# Exploring mutations in a minibinder for a Caulobacter response regulator

The target is a response regulator from Caulobacter.

Target sequence: MARILIVDDDELLRQVYASALDGAGHYTEEAEHGGRAIEKLERVAFDLVLIDLLMPVREGIETIMEVKRRWPSVKVIAVSAGAGRLHPGTLLDLASGLGADETLMKPASRDVLLTSVARQLRE

Starting binder sequence: NTEEEEKKEEFEEFLEIYNIILDILKKQGFDPKERKDFKKMILKVFKKHIDEEYFEELKKEIQ

Predicted structure:
């Protein structure tokens, strides 16, 4: 189906997302932070990046902007639970304005995740 | 009080996020028109989420 990069510093959550996406027939790779994600994008073409905004928030934002700048055809789904006093909606609205193709509130269920990925891959 | 402390902390977090994005825009080489467009988008998002009193103060800080 597609090659998907999962970027999140939570190893257990990455495994949950990878299991769901692998079960749907996608090939997944993982990165624990934005720098590692960029290294992988430089080496292999990905169709979609699933990225947590809280890695910390500066790195999440920077990674989204760099991915969209350098690989504009790569779809970006941003996820967030929030940061400090900021509601997750604030961060997700910013991510959308900075180029994220879709946004999801954490935690995202398996069905929500798969539906969002399928939507972005059709576009 | 606790409400005032929470709103002040929220304001400072909005300002911190704005400054982070501005720094990233400069680092990535966006031209002045592009940076101005991003500032407008950020302010529009913040207006949805921040108390009007603090939003007007935020505008002064970044304009």
């Amino acid at each position: 189906m597609a090659r998907i990069l999962i970027v999140d510093d939570d190893e257990l959550l990455r495994q949950v997302y990878a299991s769901a996406l692998d079960g749907a027939g996608h090939y997944t790779e993982e990165a624990e932070h934005g720098g590692r994600a960029i290294e992988k994008l430089e080496r292999v073409a990905f169709d979609l990046v699933l990225i947590d905004l809280l890695m910390p928030v500066r790195e999440g934002i920077e990674t989204i902007m760099e991915v969209k700048r350098r690989w504009p055809s790569v779809k970006v789904i941003a996820v967030s639970a929030g940061a400090g006093r900021l509601h997750p909606g604030t961060l997700l609205d910013l991510a959308s304005g900075l180029g994220a193709d879709e946004t999801l509130m954490k935690p995202a269920s398996r069905d929500v995740l798969l539906t969002s990925v399928a939507r972005q891959l059709r576009e | 009080n606790t409400e005032e402390e929470e709103k002040k902390e929220e304001f400072e977090e909005f300002l911190e996020i704005y400054n982070i994005i501005l720094d990233i825009l400069k680092k990535q080489g966006f031209d002045p028109k592009e940076r101005k467009d991003f500032k407008k988008m950020i302010l529009k998002v913040f207006k949805k989420h921040i108390d009007e009193e603090y939003f007007e103060e935020l505008k002064k800080e970044i304009q």

Every structure and every binding outcome described here comes from computation, not from experiment.

## H to Y at position 49

Changing H to Y at position 49, in the binder's second helix, is predicted to strengthen binding. The original histidine rests against the target's G89 and T90 and hydrogen bonds to T90 and D93. Tyrosine keeps the D93 bond, trades the T90 bond for one to the G89 backbone, and extends its packing to H87 and D93. The binder's F46 also picks up T90. A longer aromatic side chain probably covers more of this patch while still offering a polar tip. This variant becomes the parent.

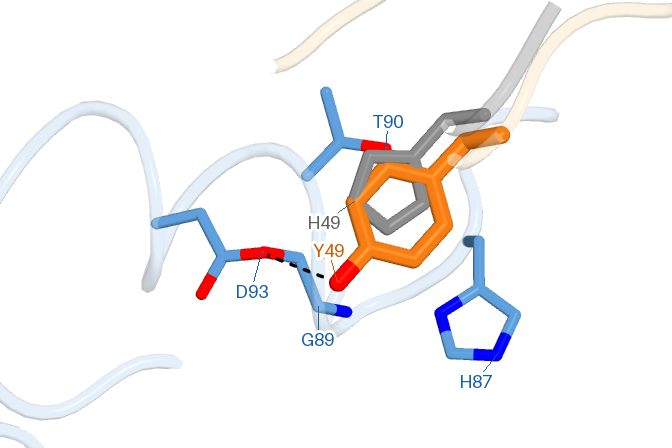
H to Y at position 49, with the old side chain in gray, the new one in orange and the target's H87, G89, T90 and D93 in blue. Here and below, any dashes link polar atoms that lie close in one sampled model; the text follows the consensus of the predictions, so the two can differ.

## V to E at position 45

The mutation V to E at position 45, in the second helix, is predicted to weaken binding sharply. The parent's valine nestles against the target's T90, D93 and L94. The variant yields no reliable bound structure, so its contacts are unknown, but a negative charge would plausibly be unwelcome beside acidic D93 and nonpolar L94. Valine stays.

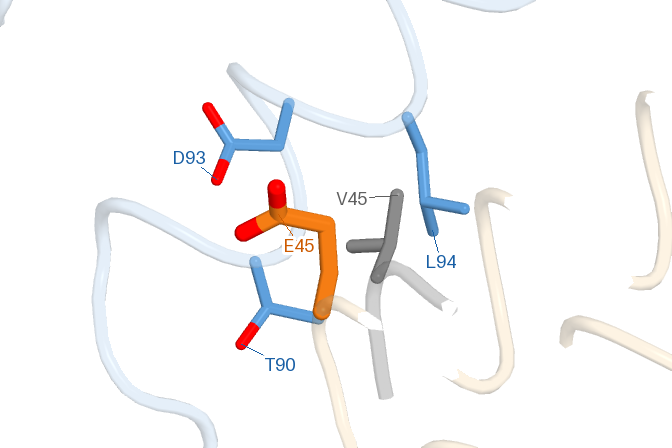
V to E at position 45, overlaid on the parent's pose, with the target's T90, D93 and L94.

## E to W at position 13 and I to L at position 42

Together, E to W at position 13 and I to L at position 42 are expected to reduce affinity. In the first helix, E13 lies along the target's G84, R85 and L86 and hydrogen bonds to that loop's backbone. Tryptophan gives up those bonds and leans on L86 and L91. In the second helix, L42 only grazes the target's L94, which isoleucine contacts properly.

The binder's I21 also loses the target's I61 and L94, so loosened hydrophobic packing may outweigh a new salt bridge from the binder's E6 to R85. Neither mutation can be blamed alone, and neither is kept.

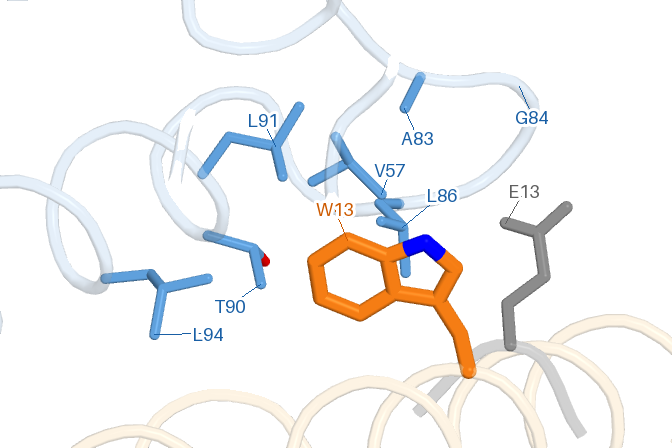
E to W at position 13, with nearby target residues including G84, L86 and L91.

## Y to N at position 49

With Y to N at position 49, the expected affinity drops steeply. Tyrosine spans the target's H87, G89, T90 and D93, whereas the short asparagine reaches only T90, to which it hydrogen bonds. The binder's I42 and F46 also slip off the target's L94 and T90, respectively. Polarity alone seems insufficient here without the reach to cover the patch and engage D93. The parent keeps its tyrosine.

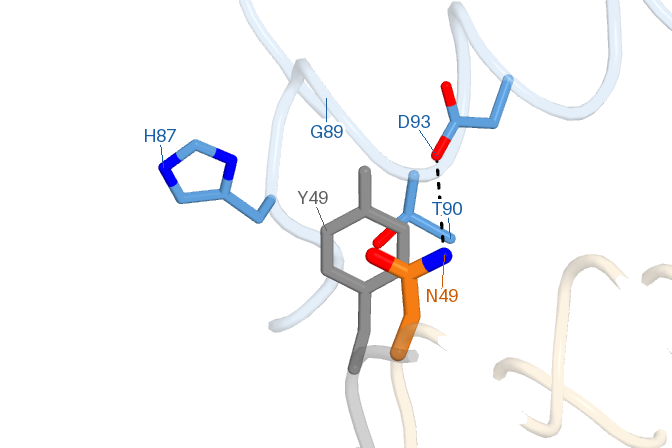
Y to N at position 49, beside the target's H87, G89, T90 and D93.

## I to W at position 42

Replacing I with W at position 42 is predicted to impair binding. Both side chains touch the target's L94, but the surroundings shift. The binder's F14, I21 and F38 lose the target's L86, L94 and L98, respectively, while its E10 gains L86 and its M41 gains L94. The bulky ring probably disturbs neighbors that fit well around isoleucine. The variant is set aside.

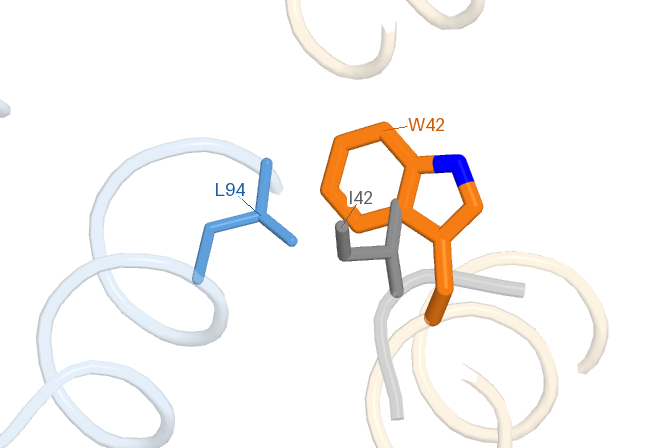
I to W at position 42, next to the target's L94.

## K to F at position 48

A variant with K to F at position 48, in the second helix, is predicted to bind more weakly. Lysine forms a salt bridge with the target's D93, while phenylalanine finds no lasting partner on the target. The binder's I21 also loses the target's I61. Giving up a charge pair for nothing in return is the likely cost, and K48 remains.

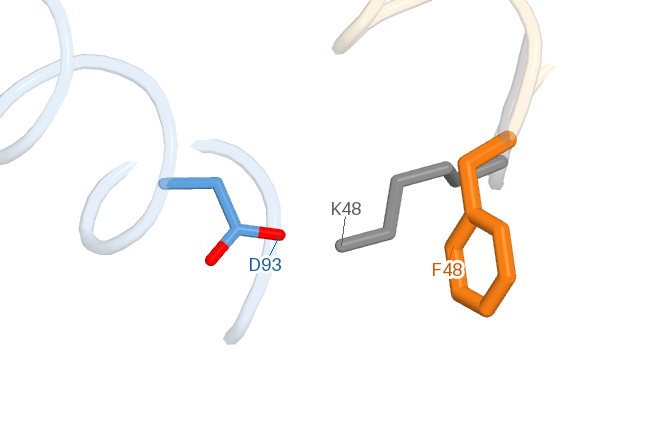
K to F at position 48, with the target's D93.

## I to L at position 21 and V to T at position 45

Pairing I to L at position 21 with V to T at position 45 is predicted to weaken binding. From the first helix, I21 bridges the target's I61, L94 and L98, and leucine retains only I61 and L94. T45 stays against the target's D93 and L94 but loses T90, and the binder's L25 comes away from the target's M65. These modest changes in shape and polarity appear to thin the hydrophobic packing, though their shares cannot be separated. The parent is unchanged.

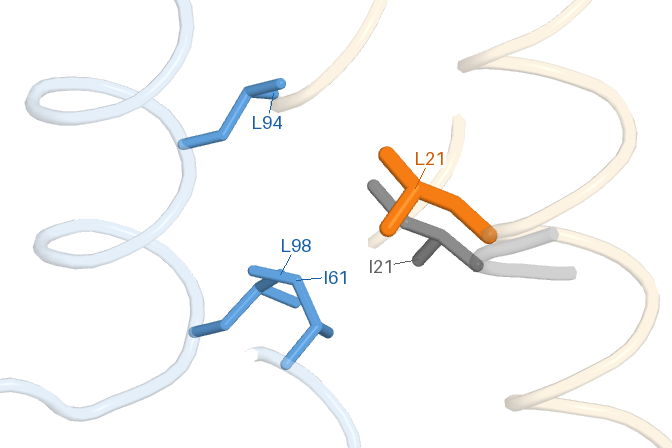
I to L at position 21, among the target's I61, L94 and L98.

## I to F at position 24

Binding is predicted to suffer from I to F at position 24, in the first helix. Isoleucine fits among the target's R58, I61, E62 and M65, while phenylalanine sits farther along that helix, on M65 and E66. Some new contacts appear, including a hydrogen bond from the binder's Q28 to the target's R69. However, the binder's I21 loses I61, and its I42 and F46 both lose L94. The ring seems too large for the original niche and is not adopted.

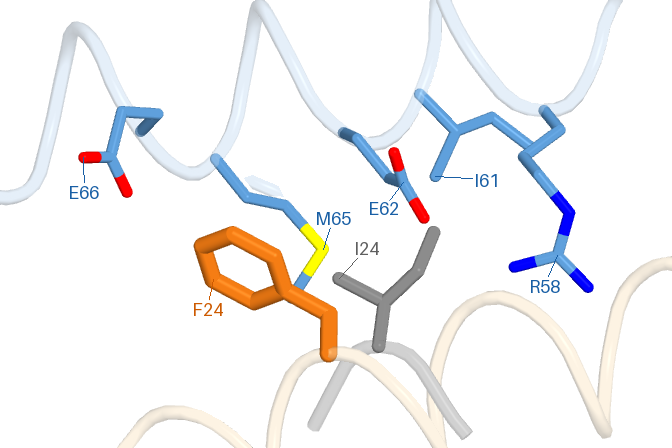
I to F at position 24, with the target's R58, I61, E62, M65 and E66.

## Y to F at position 49

The mutation Y to F at position 49 is predicted to impair binding severely. Phenylalanine covers the same target residues as tyrosine: H87, G89, T90 and D93. Lacking the hydroxyl, it cannot hydrogen bond to D93 or the G89 backbone. Alongside the asparagine variant, this suggests that the site needs both a ring's coverage and a hydrogen bond donor. Y49 is retained.

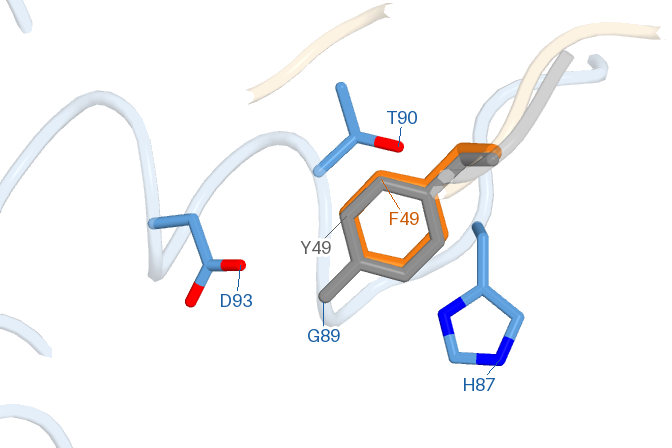
Y to F at position 49, against the target's H87, G89, T90 and D93.

## Q to F at position 28

Swapping Q for F at position 28, in the first helix, is expected to enhance affinity. Glutamine only brushes the target's E62, M65, E66 and R69, whereas phenylalanine settles onto E62, M65 and E66. Its flat face probably suits methionine and the carbon stems of the glutamates. The binder's L25 loses M65, but its K27 is no longer close to the like charge of the target's R58. This variant is the new parent.

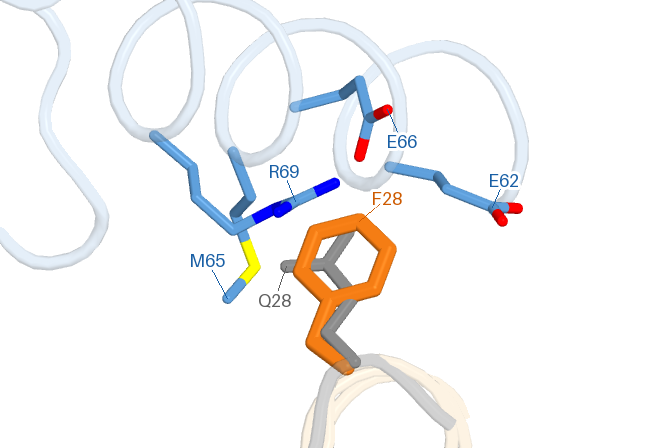
Q to F at position 28, near the target's E62, M65, E66 and R69.

## D to E at position 23 and V to W at position 45

Combining D to E at position 23 with V to W at position 45 is expected to reduce affinity greatly. In the parent, D23 forms a salt bridge from the first helix to the target's R58, and V45 fits against T90, D93 and L94. No dependable complex emerges for the variant. Since glutamate preserves the charge, crowding by tryptophan is the more natural suspect, but this pair cannot establish that. Both mutations are dropped.

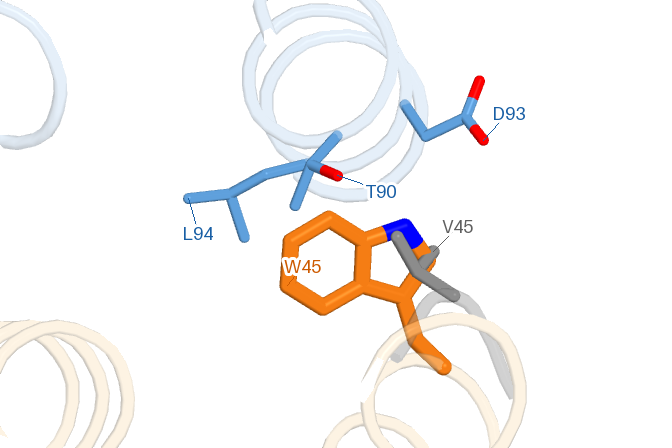
V to W at position 45, with the target's T90, D93 and L94.

## F to T at position 38 and Y to P at position 49

Making F to T at position 38 along with Y to P at position 49 is predicted to weaken binding drastically. The parent's second helix uses F38 to contact the target's L98, and Y49 to cover the patch around T90 and bond to D93. The variant's placement on the target is too uncertain to interpret. Threonine offers less nonpolar surface, and proline lacks tyrosine's reach and hydroxyl and can distort a helix, so either could contribute. The parent stands.

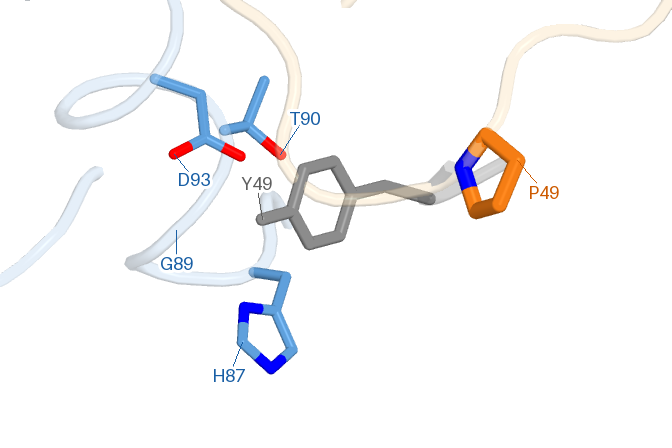
Y to P at position 49, superimposed on the parent's pose, with the target's H87, G89, T90 and D93.

## F to V at position 28

Going from F to V at position 28 is predicted to impair binding. Valine touches the target's R69 but gives up phenylalanine's contacts with E62, M65 and E66, although the binder's L25 regains M65. A hydrophobic side chain is apparently not enough, and the breadth of the ring seems to matter. F28 stays.

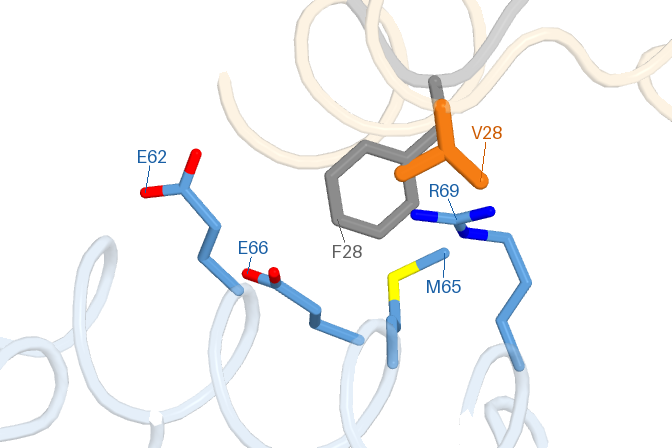
F to V at position 28, alongside the target's E62, M65, E66 and R69.

## E to Q at position 9

The mutation E to Q at position 9, early in the first helix, leaves predicted binding about the same. Glutamate lies against the target's R85 and forms a salt bridge with it. Glutamine keeps the packing and makes a hydrogen bond instead, which suggests that the charge is dispensable. The parent keeps E9.

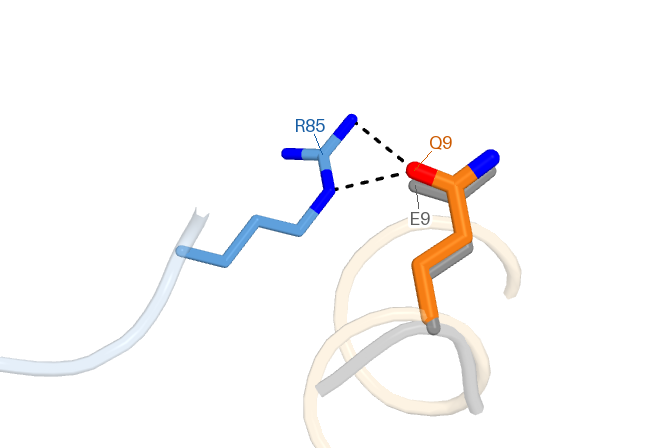
E to Q at position 9, with the target's R85.

## E to Y at position 6 and F to Y at position 46

Introducing E to Y at position 6 and F to Y at position 46 has little effect on expected affinity. Each tyrosine keeps its predecessor's target partners, R85 for position 6 and T90 and L94 for position 46. Elsewhere, the binder's L25 gains the target's M65 and its E13 loses packing with R85. Neither hydroxyl makes a hydrogen bond to the target, which may explain the lack of benefit. Neither mutation is carried forward.

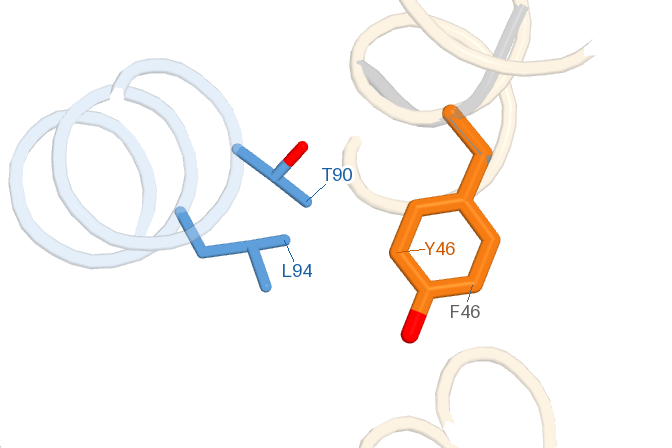
F to Y at position 46, beside the target's T90 and L94.

## D to G at position 23

Predicted binding is essentially unchanged by D to G at position 23. The salt bridge to the target's R58 disappears, and glycine makes no persistent contact in its place. This charge pair seems to contribute little, perhaps because water competes for it. With no gain from the change, D23 remains.

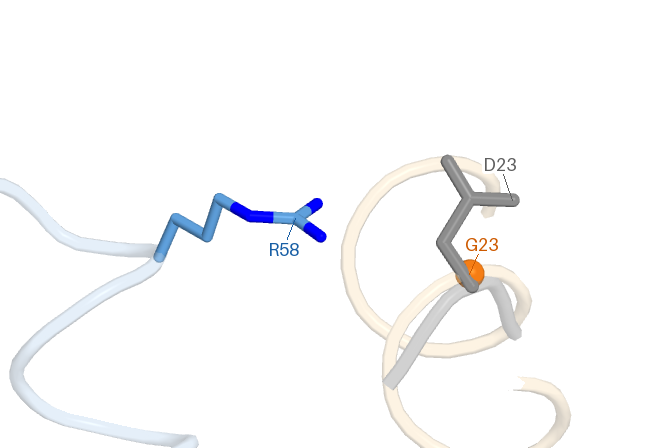
D to G at position 23, near the target's R58.

## E to A at position 13

A variant carrying E to A at position 13 is expected to have much the same affinity as the parent. Alanine touches only the target's L86, giving up contacts with G84 and R85 and the hydrogen bonds to the R85 and L86 backbone. The binder's E6 also loses R85. The contacts do not explain why this costs so little, but the result suggests that the earlier variant with W13 did not suffer simply from losing those bonds. E13 is left in place.

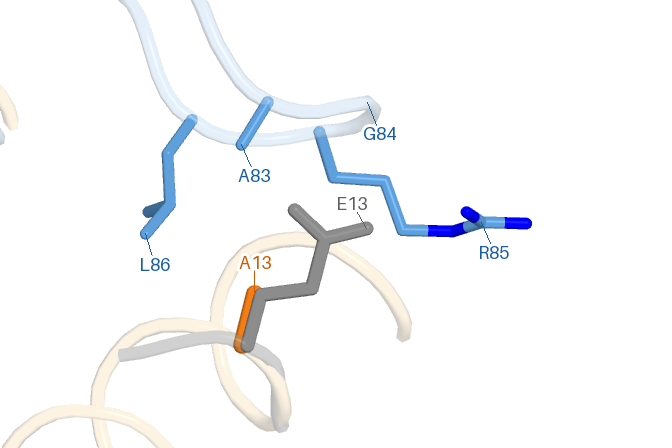
E to A at position 13, with the target's A83, G84, R85 and L86.

## F to Y at position 14 and I to L at position 24

Together, F to Y at position 14 and I to L at position 24 are predicted to improve binding. In the parent's first helix, F14 touches only the target's L86. Tyrosine adds packing with T90 and hydrogen bonds to T90 and the H87 backbone. L24 keeps isoleucine's partners on the target: R58, I61, E62 and M65. Meanwhile, the binder's F30 loses M65 and its K27 moves back near R58.

The new hydrogen bonds are an appealing explanation, but leucine may also fit better, and neither mutation is tested alone. Both pass into the new parent.

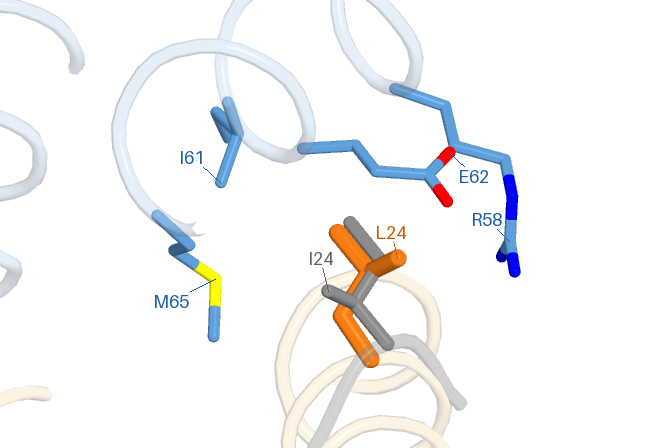
I to L at position 24, among the target's R58, I61, E62 and M65.

## E to I at position 10 and D to P at position 23

The combination of E to I at position 10 and D to P at position 23 is expected to reduce affinity. I10 touches the target's R85 just as glutamate does. Proline removes the salt bridge to R58, and the binder's E13 loses packing with L86. Because glycine at position 23 is tolerated, the missing salt bridge is an unlikely explanation by itself. Proline may strain the first helix, or losing a negative charge near R85 may matter. Neither mutation is kept.

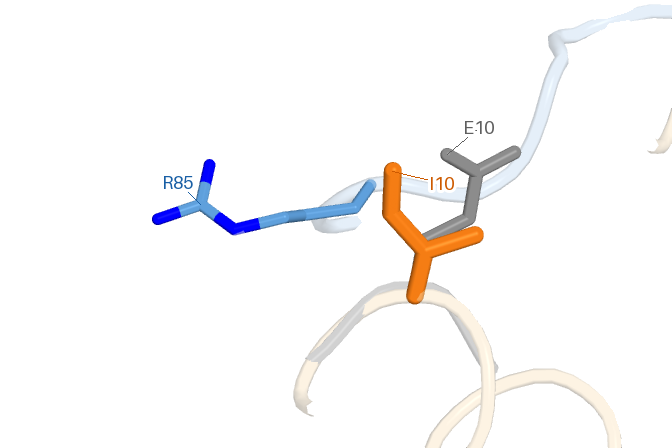
E to I at position 10, next to the target's R85.

## The final design

The best design overall carries F to Y at position 14, I to L at position 24, Q to F at position 28 and H to Y at position 49. It is predicted to bind far more strongly than the starting design, and its interface is modelled with confidence.

Final binder sequence: NTEEEEKKEEFEEYLEIYNIILDLLKKFGFDPKERKDFKKMILKVFKKYIDEEYFEELKKEIQ

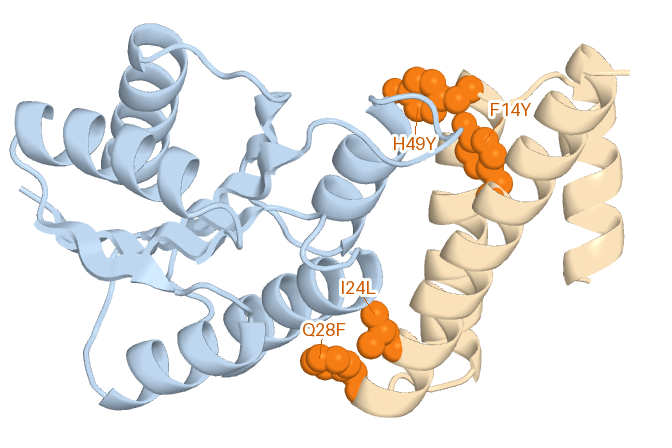
The whole final complex, with the target in pale blue, the binder in pale orange and the side chains that differ from the start as orange spheres.

## What this target wants from a binder

The predictions favor a closely fitted hydrophobic center against the target's I61, M65, L94 and L98. On the binder, that means medium aliphatic side chains at I21, L24 and I42 and a compact valine at position 45, with F38, M41 and F46 completing the surface.

Aromatic residues are favored on either side of this center. F28 provides a broad face for the target's E62, M65 and E66. Position 49 needs both the ring and the hydroxyl of tyrosine, which bonds to the target's D93, and the binder's K48 is worth keeping for its salt bridge to the same residue. Y14 hydrogen bonds to the target's H87 backbone and T90, although its predicted benefit is seen only together with L24.

The binder's E9, E13 and D23 look more flexible, since each can individually lose its charge with little predicted effect. The predictions argue against large rings at positions 24 and 42, a negative charge at 45, a small side chain at 28, and shortening Y49 or removing its hydroxyl. Tryptophan at 13 or 45 and proline at 23 or 49 also deserve caution, though each appears only alongside another mutation.